Nanobody replacements at the surface of ClpS

The nanobody in this study covered a patch of helix, strand and loop on ClpS, the ATP-dependent Clp protease adapter protein of Helicobacter sp. 11S02629-2. The patch combined exposed hydrophobic side chains with charged groups and accessible backbone. All structures and binding effects described here were computed, and none was measured.

Target sequence: MTTNQSEKDEGLLTKNEAQNLKPSLYAVIIFNDNYTTMEFVVNMLMMIFDKDKTEANFIMMHIHTKGEGIGGIYPYDIAEYKLQAARDLAREAKEPLVLEIREVS

Starting nanobody sequence: EVQLVESGGGVVQPGGSLRLSCAASGSISGIEAMAWYRQAPGKQRELVALIYINGETESADSVKGRFTISRVNAKDTVYLQMNSLRPEDTALYYCYMRRLDGHLVRKYWGQGTLVTVSS

Modelled complex:
Amino acid sequence: MTTNQSEKDEGLLTKNEAQNLKPSLYAVIIFNDNYTTMEFVVNMLMMIFDKDKTEANFIMMHIHTKGEGIGGIYPYDIAEYKLQAARDLAREAKEPLVLEIREVS
Amino acid sequence: EVQLVESGGGVVQPGGSLRLSCAASGSISGIEAMAWYRQAPGKQRELVALIYINGETESADSVKGRFTISRVNAKDTVYLQMNSLRPEDTALYYCYMRRLDGHLVRKYWGQGTLVTVSS
């Protein structure tokens, strides 16, 4: 007889149970390139990632100097939605911007 | 309601150091990022350093190598270690926080702590 290991462990691991129920977060990563305009990146950060102009410029400069940066950290469904919205915005503007999601761990 | 309380500001000679701290009141969930901004008289407010919940940090080029942002996980406290201070670092320094509340991103500001660098 094989018992479900997760059911047994959940009853005995209250601190770990709280940790295991914590939803994972995902960072939307924005990559630098030599073609996407700085104005586009700032506007995208403001429109899609809810940044004010000061923070959007700060993040844009970080992406430019470091090669990548974080647009925001969200639960999976929100991160995926924002990723796709950003990709659609870049496609409409004919910008080659690359974005991806990374799990925060 | 979340309240941010800064401390650690003061008067210091050029080349000196200060450590600013910012504590969030209450039991806080969903912190996504915390940051320090500054505003000198007659200048636009600028973002100095940012730390995300995953521990990644970003700093303005003007303070890179001199200022370090850090965070204490258990207390939701953020610090700004300021070394090699210059007169142009004189400003009112503000703590800032973003937190996730479902689909909403909520933003909070402290009242500011004054840093004066003068001989």
């Amino acid at each position: 007889m094989t018992t479900n290991q997760s059911e047994k462990d959940e009853g005995l691991l209250t601190k770990n149970e709280a940790q295991n129920l914590k939803p994972s977060l995902y960072a939307v990563i924005i990559f630098n390139d030599n073609y996407t305009t700085m104005e586009f990146v700032v506007n995208m950060l403001m429109m899609i990632f809810d940044k004010d102009k000061t923070e959007a410029n700060f993040i844009m400069m970080h992406i430019h100097t470091k090669g990548e940066g974080i647009g925001g950290i969200y639960p999976y469904d929100i991160a995926e939605y924002k990723l796709q919205a950003a990709r659609d915005l870049a496609r409409e503007a004919k910008e080659p911007l690359v974005l991806e999601i990374r799990e925060v761990s | 309601e979340v309240q941010l309380v800064e401390s650690g500001g003061g008067v210091v000679q050029p080349g000196g150091s200060l450590r600013l701290s910012c504590a969030a009141s209450g039991s806080i969930s969903g912190i996504e990022a915390m940051a320090w901004y500054r505003q000198a008289p007659g200048k636009q407010r600028e973002l100095v350093a940012l730390i995300y919940i995953n521990g990644e940090t970003e700093s303005a080029d003007s303070v890179k190598g001199r200022f370090t942002i850090s965070r204490v996980n258990a207390k939701d406290t953020v610090y700004l270690q300021m070394n090699s201070l210059r007169p142009e670092d004189t400003a009112l320094y503000y703590c800032y926080m973003r937190r996730l509340d479902g689909h909403l991103v909520r933003k909070y500001w402290g009242q500011g702590t004054l840093v004066t660098v003068s001989s």

Residues are numbered sequentially along each chain, without an antibody numbering scheme. Every replacement was made in the nanobody, and each mutant was built from and compared with the working design, the best one up to that point.

Mutant 1. The R98P/L100S mutant was predicted to be a far worse binder than the starting design. In CDR3, R98 had formed a salt bridge with target E55, despite lying near the positive target K51, and L100 had rested against target Y74. The mutant could not be placed reliably on the target. Proline removes the charge and constrains the backbone, while serine offers an aromatic ring little surface, so either could have been responsible.

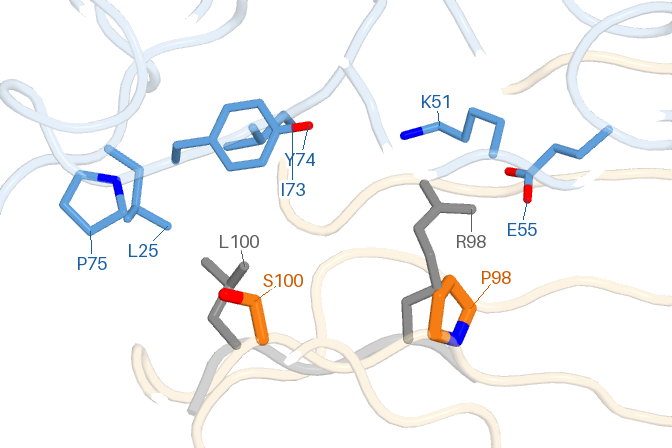
R98P and L100S laid onto the earlier pose near target K51, E55 and Y74, with old side chains gray, new ones orange and target residues blue. Each close-up shows one of several predicted models, with close polar atoms joined by dashes; the text goes by what most predictions agree on, which may be fewer bonds.

Mutant 2. With Y52M and H103Y, predicted binding was on par with that of the working design. In CDR2, Y52 had hydrogen-bonded to the backbone of target I70 and lain against target I70 and I73; methionine met target H62 instead. In CDR3, the new tyrosine kept the histidine's contact with target I78, added target P75 and hydrogen-bonded to target D77. Nanobody E32 also traded its hydrogen bond to the target I73 backbone for a salt bridge with target K51. Gains and losses may have cancelled, and neither replacement was kept.

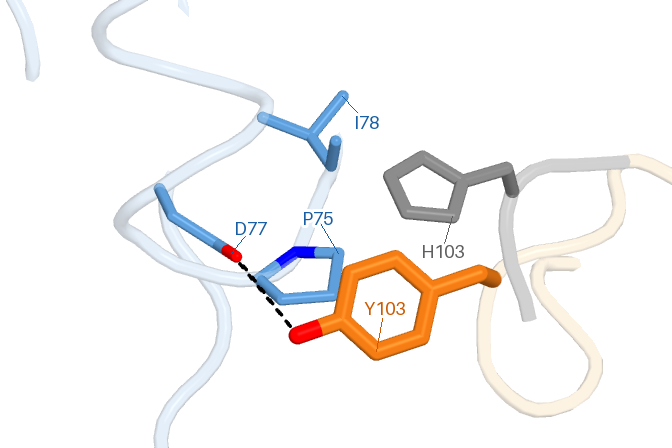
H103Y beside target P75, D77 and I78.

Mutant 3. Modelled with the target, E58Q/L100I appeared to bind more strongly and became the working design. Glutamine at CDR2 position 58 kept the glutamate's contacts with F58 and H62 on a target helix, and added a hydrogen bond to the backbone of target F58. Isoleucine met target Y74 just as leucine had. The new bond, or the removal of a charge beside an aromatic ring, may have helped, although the two replacements were not separated.

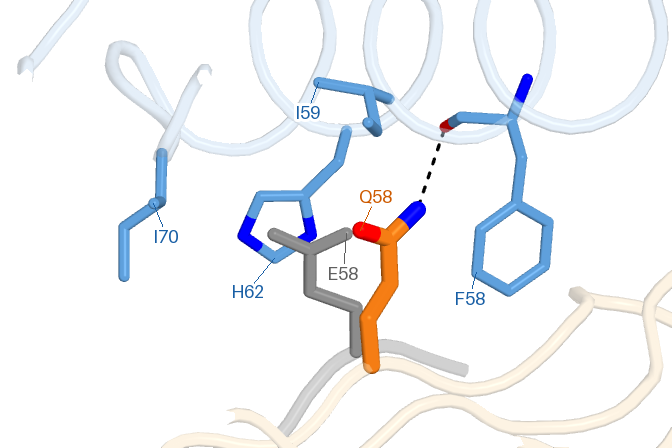
E58Q with target F58, I59, H62 and I70.

Mutant 4. The I28T/Q58A/S59R mutant was a better predicted binder, and all three replacements were carried forward. Alanine still touched target F58 and H62 but gave up the glutamine's hydrogen bond, and nanobody Y96 lost its bond to target E55. Neither bond, evidently, was essential. Position 28 in CDR1 made no lasting contact before or after, and position 59 in CDR2 only grazed target F58. A small side chain at 58 may have let the loop sit more comfortably against the helix, but the contacts did not establish this.

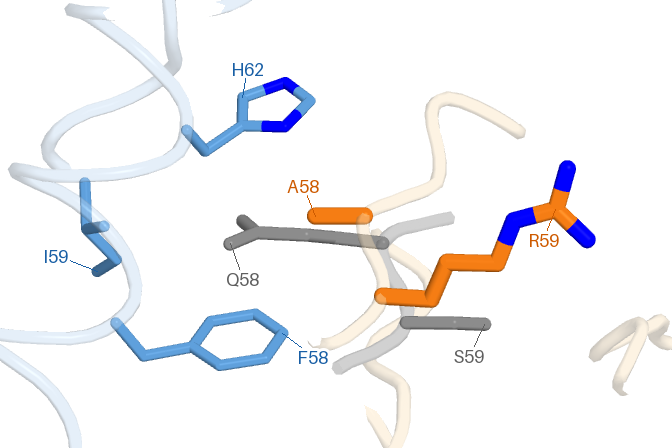
Q58A and S59R near target F58, I59 and H62.

Mutant 5. For R59L/I100L, computed binding was stronger again, making this the working design. Leucine 59 brushed target F58 as lightly as arginine had, and the restored L100 lay against target Y74 as isoleucine had. These unchanged contacts did not explain the gain. Position 100 had now moved in both directions within improved mutants, so neither isomer could be called preferable.

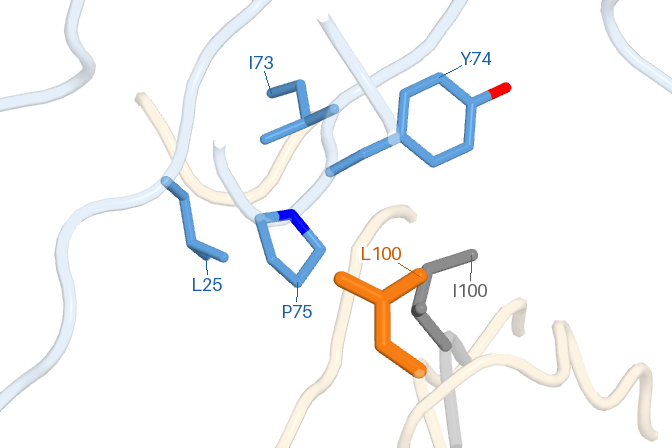
I100L with target L25, I73, Y74 and P75.

Mutant 6. The N54L/H103M mutant, in the modelled complex, seemed a much weaker binder and was set aside. Leucine at CDR2 position 54 kept the asparagine's contacts with target I73 and V104 and added target I70, while methionine 103 still met target I78. Nanobody E32 gained a salt bridge to target K51, and Y96 regained its bond to target E55, but I53 came off target I73. A hydrophobic residue at 54 may have disturbed the loop; more contacts did not mean a better prediction.

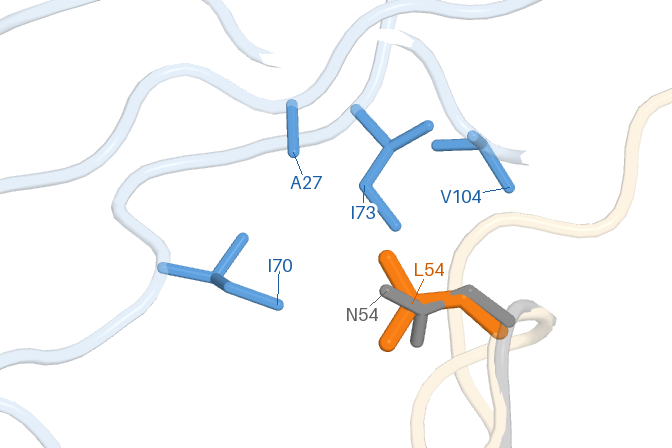
N54L among target A27, I70, I73 and V104.

Mutant 7. A58I/K107Q was predicted to bind less well than the working design and was dropped. Isoleucine touched target F58 and H62 as alanine had, but nanobody L50 lost target F58 and N54 lost target I73, as though the branched side chain had nudged CDR2 away. In CDR3, K107 had hydrogen-bonded to the backbone of target D50, whereas the shorter, neutral glutamine found no steady partner. Either change could account for the decline.

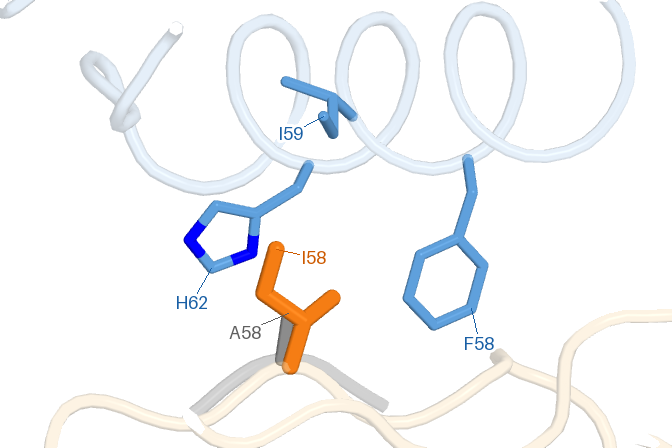
A58I facing target F58, I59 and H62.

Mutant 8. With N54V and A58L, expected binding fell far below that of the working design. Valine kept the contacts with target I73 and V104, and leucine reached target I59 as well as F58 and H62. Several polar contacts appeared, including one from nanobody E56 to target H62. However, nanobody L50 lost target F58, as in mutant 7, and I53 lost target I73, as in mutant 6. Both replacements may therefore have displaced their neighbours, and neither was kept.

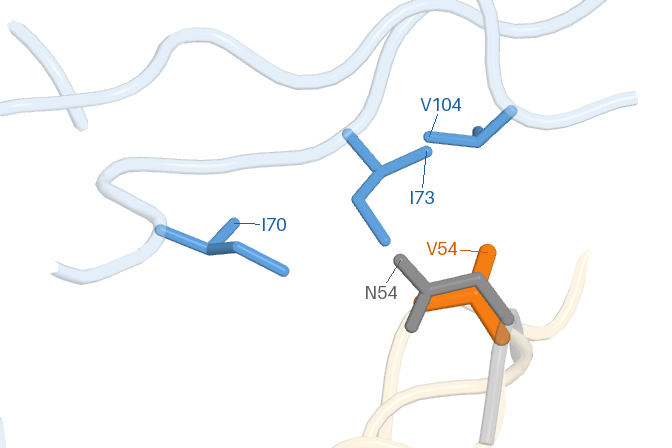
N54V beside target I70, I73 and V104.

Mutant 9. Modelling suggested that Y52K/N54F/V105I bound much more weakly, and it was discarded. No dependable complex emerged, so its new contacts were unknown. Lysine put a charge where the tyrosine had covered target I70 and I73, and phenylalanine put a large ring where asparagine had fitted beside target I73 and V104. Both seemed likelier causes than the conservative change at CDR3 position 105, which had scarcely reached target Y74.

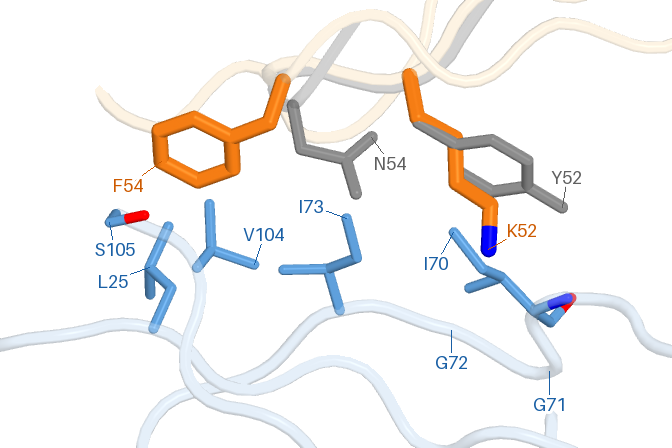
Y52K and N54F laid onto the earlier pose near target I70, I73 and V104.

Mutant 10. The E32Q/A58F mutant was a far poorer predicted binder and was not retained. E32 in CDR1 had lain against target I73 and hydrogen-bonded to its backbone, while A58 had met target F58 and H62. The mutant's placement was too uncertain to read contacts from. Phenylalanine probably crowded the helix, in keeping with the isoleucine and leucine results, though losing the glutamate's charge could also have mattered.

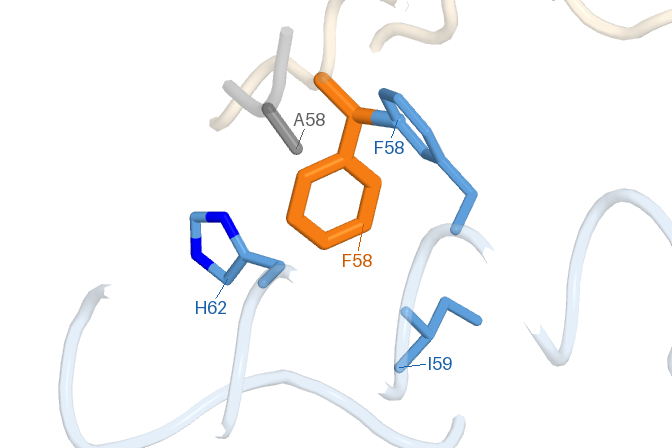
A58F with target F58, I59 and H62.

Mutant 11. For L50N/T57L/R98K, computed binding was much weaker, and the working design stood. Lysine preserved the salt bridge to target E55 and remained near target K51. In CDR2, asparagine 50 still touched target F58, and position 57 stayed at the fringe of target H62. Elsewhere, nanobody N54 lost target I73 and K107 lost its bond to target D50. A polar amide may suit the phenyl ring less well than leucine, or lysine may not reproduce arginine's geometry; keeping the salt bridge was not enough.

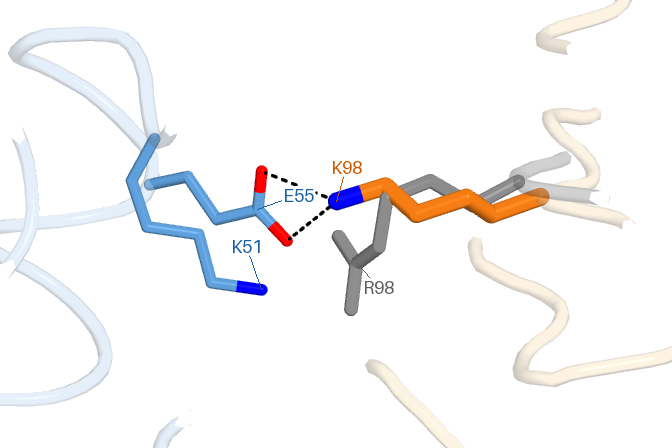
R98K near target K51 and E55.

Mutant 12. Modelled with the target, N54W/R98Q seemed a far weaker binder and was rejected. It adopted no trustworthy binding position. Neutral glutamine could not replace arginine's salt bridge to target E55, and tryptophan brought great bulk to the site beside target I73 and V104. Both positions had been altered in earlier unfavorable mutants, so the blame could not be divided.

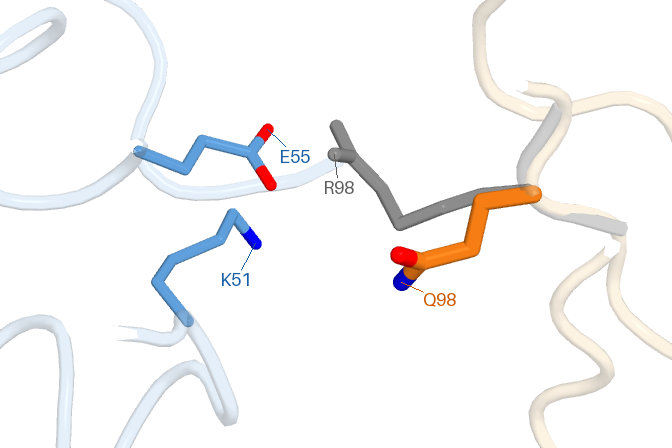
R98Q laid onto the earlier pose near target K51 and E55.

Mutant 13. E32F/L59S was predicted to be a much worse binder and went no further. Phenylalanine touched target L25 and I73, but its ring could not supply the glutamate's hydrogen bond to the target backbone. Nanobody Y52 also lost its bond to target I70, and I53 and N54 both left target I73, although L100 gained target P75. Serine 59, like leucine, hardly met target F58. The ring at 32 plausibly pushed CDR2 off the target strand.

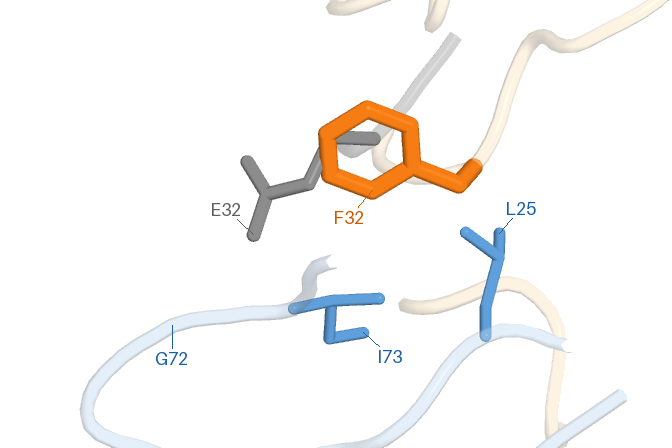
E32F beside target L25, G72 and I73.

Mutant 14. With Y52N, L59Y and R98A, predicted binding dropped sharply, and none was adopted. The complex could not be modelled with confidence. Asparagine lacked the tyrosine's reach and broad surface for target I70 and I73, and alanine removed the charge that had paired with target E55. Position 59 had only skimmed target F58, so the effect of tyrosine there was unclear.

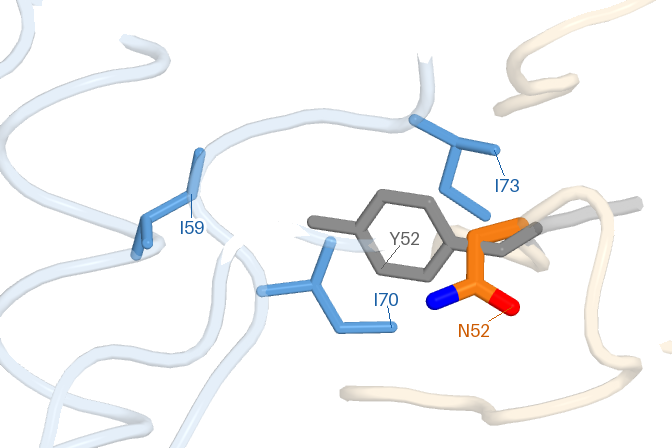
Y52N laid onto the earlier pose near target I59, I70 and I73.

Mutant 15. The L50V/N54L mutant appeared much weaker in computed binding and was passed over. It had no well-defined position on the target. The shorter valine may have fallen short of target F58, which L50 had touched. Leucine again replaced asparagine beside target I73 and V104, and a second poor outcome with a different partner strengthened the suspicion raised by mutant 6.

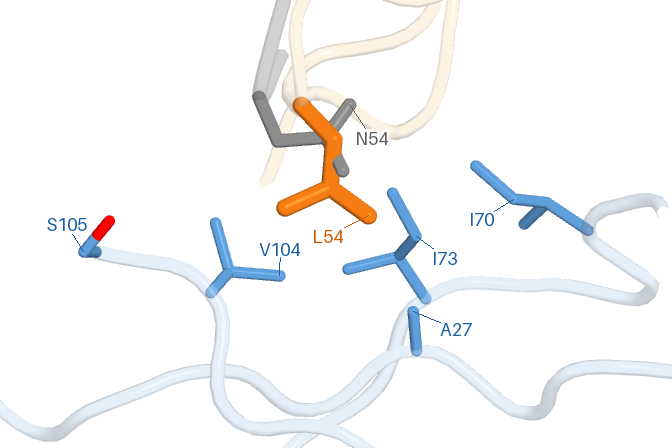
N54L with target I70, I73, V104 and S105.

Mutant 16. I53Q/T57A was a worse predicted binder than the working design, which was retained. In CDR2, I53 had packed against target I73, whereas glutamine only brushed target L25, I73 and V104. Position 57 remained marginal to target H62. Exchanging a hydrophobic contact for a loosely placed polar group was the likelier cause.

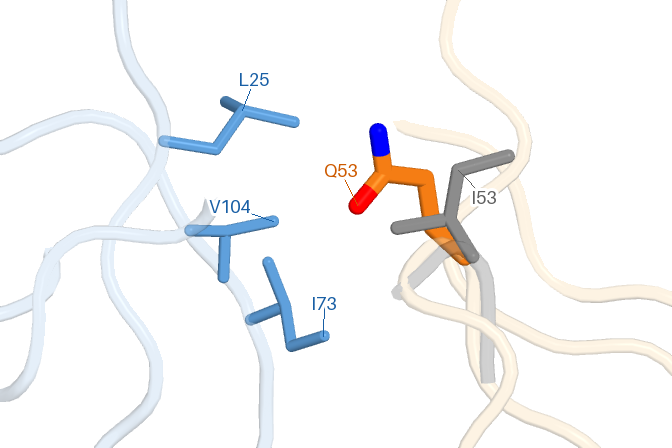
I53Q near target L25, I73 and V104.

Mutant 17. For Y52V/E56Y/R98Y, expected binding was far weaker than that of the working design, and no credible complex was found. Valine could not make the side-chain hydrogen bond from position 52 to target I70. Tyrosine 56 added bulk where glutamate had rested on that same target residue, and tyrosine 98 could not form a salt bridge with target E55. Any of these might have sufficed.

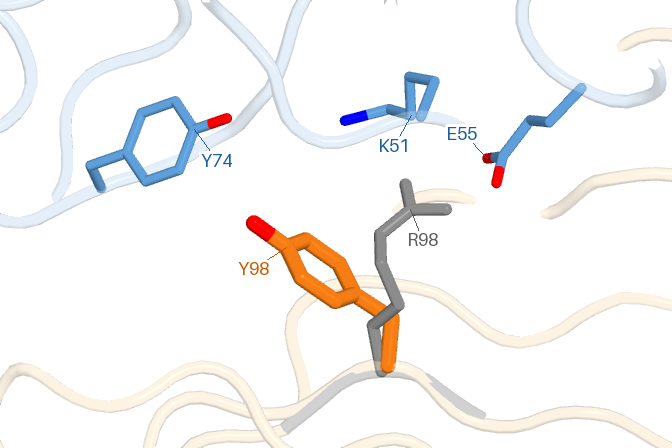
R98Y laid onto the earlier pose near target K51, E55 and Y74.

The best design overall was mutant 5, which differed from the start by I28T, E58A and S59L. It was predicted to bind far better than the starting nanobody, with a confidently modelled interface.

Final nanobody sequence: EVQLVESGGGVVQPGGSLRLSCAASGSTSGIEAMAWYRQAPGKQRELVALIYINGETALADSVKGRFTISRVNAKDTVYLQMNSLRPEDTALYYCYMRRLDGHLVRKYWGQGTLVTVSS

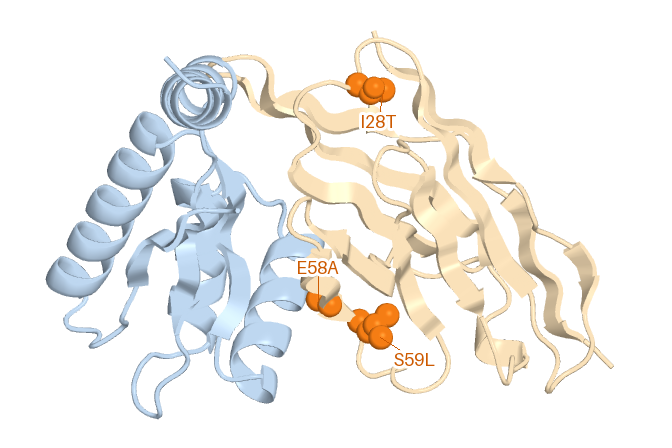
The final complex, with the target pale blue, the nanobody pale orange and side chains that differ from the start as orange spheres.

Because replacements always came in groups, the preferences at single positions remained inferences. Along the target strand bearing I70 and I73, the predictions favored backbone hydrogen bonds from nanobody E32 and Y52, hydrophobic packing from I53, and the small, polar N54. Methionine at 52 was tolerated alongside H103Y. At the target helix bearing F58 and H62, they favored leucines at nanobody positions 47 and 50 and a small, uncharged residue at 58. The retained T28 and L59 had little or no direct contact.

In CDR3, the predictions favored arginine at 98 for target E55, leucine or isoleucine at 100 for target Y74, histidine or perhaps tyrosine at 103 for target I78, and lysine at 107 for the target D50 backbone. They argued against replacing R98, putting hydrophobic side chains at 54, placing bulky hydrophobic ones at 32 or 58, or making 50 or 53 polar. Above all, they favored keeping CDR2 seated on target F58 and I73 over adding contacts at its expense.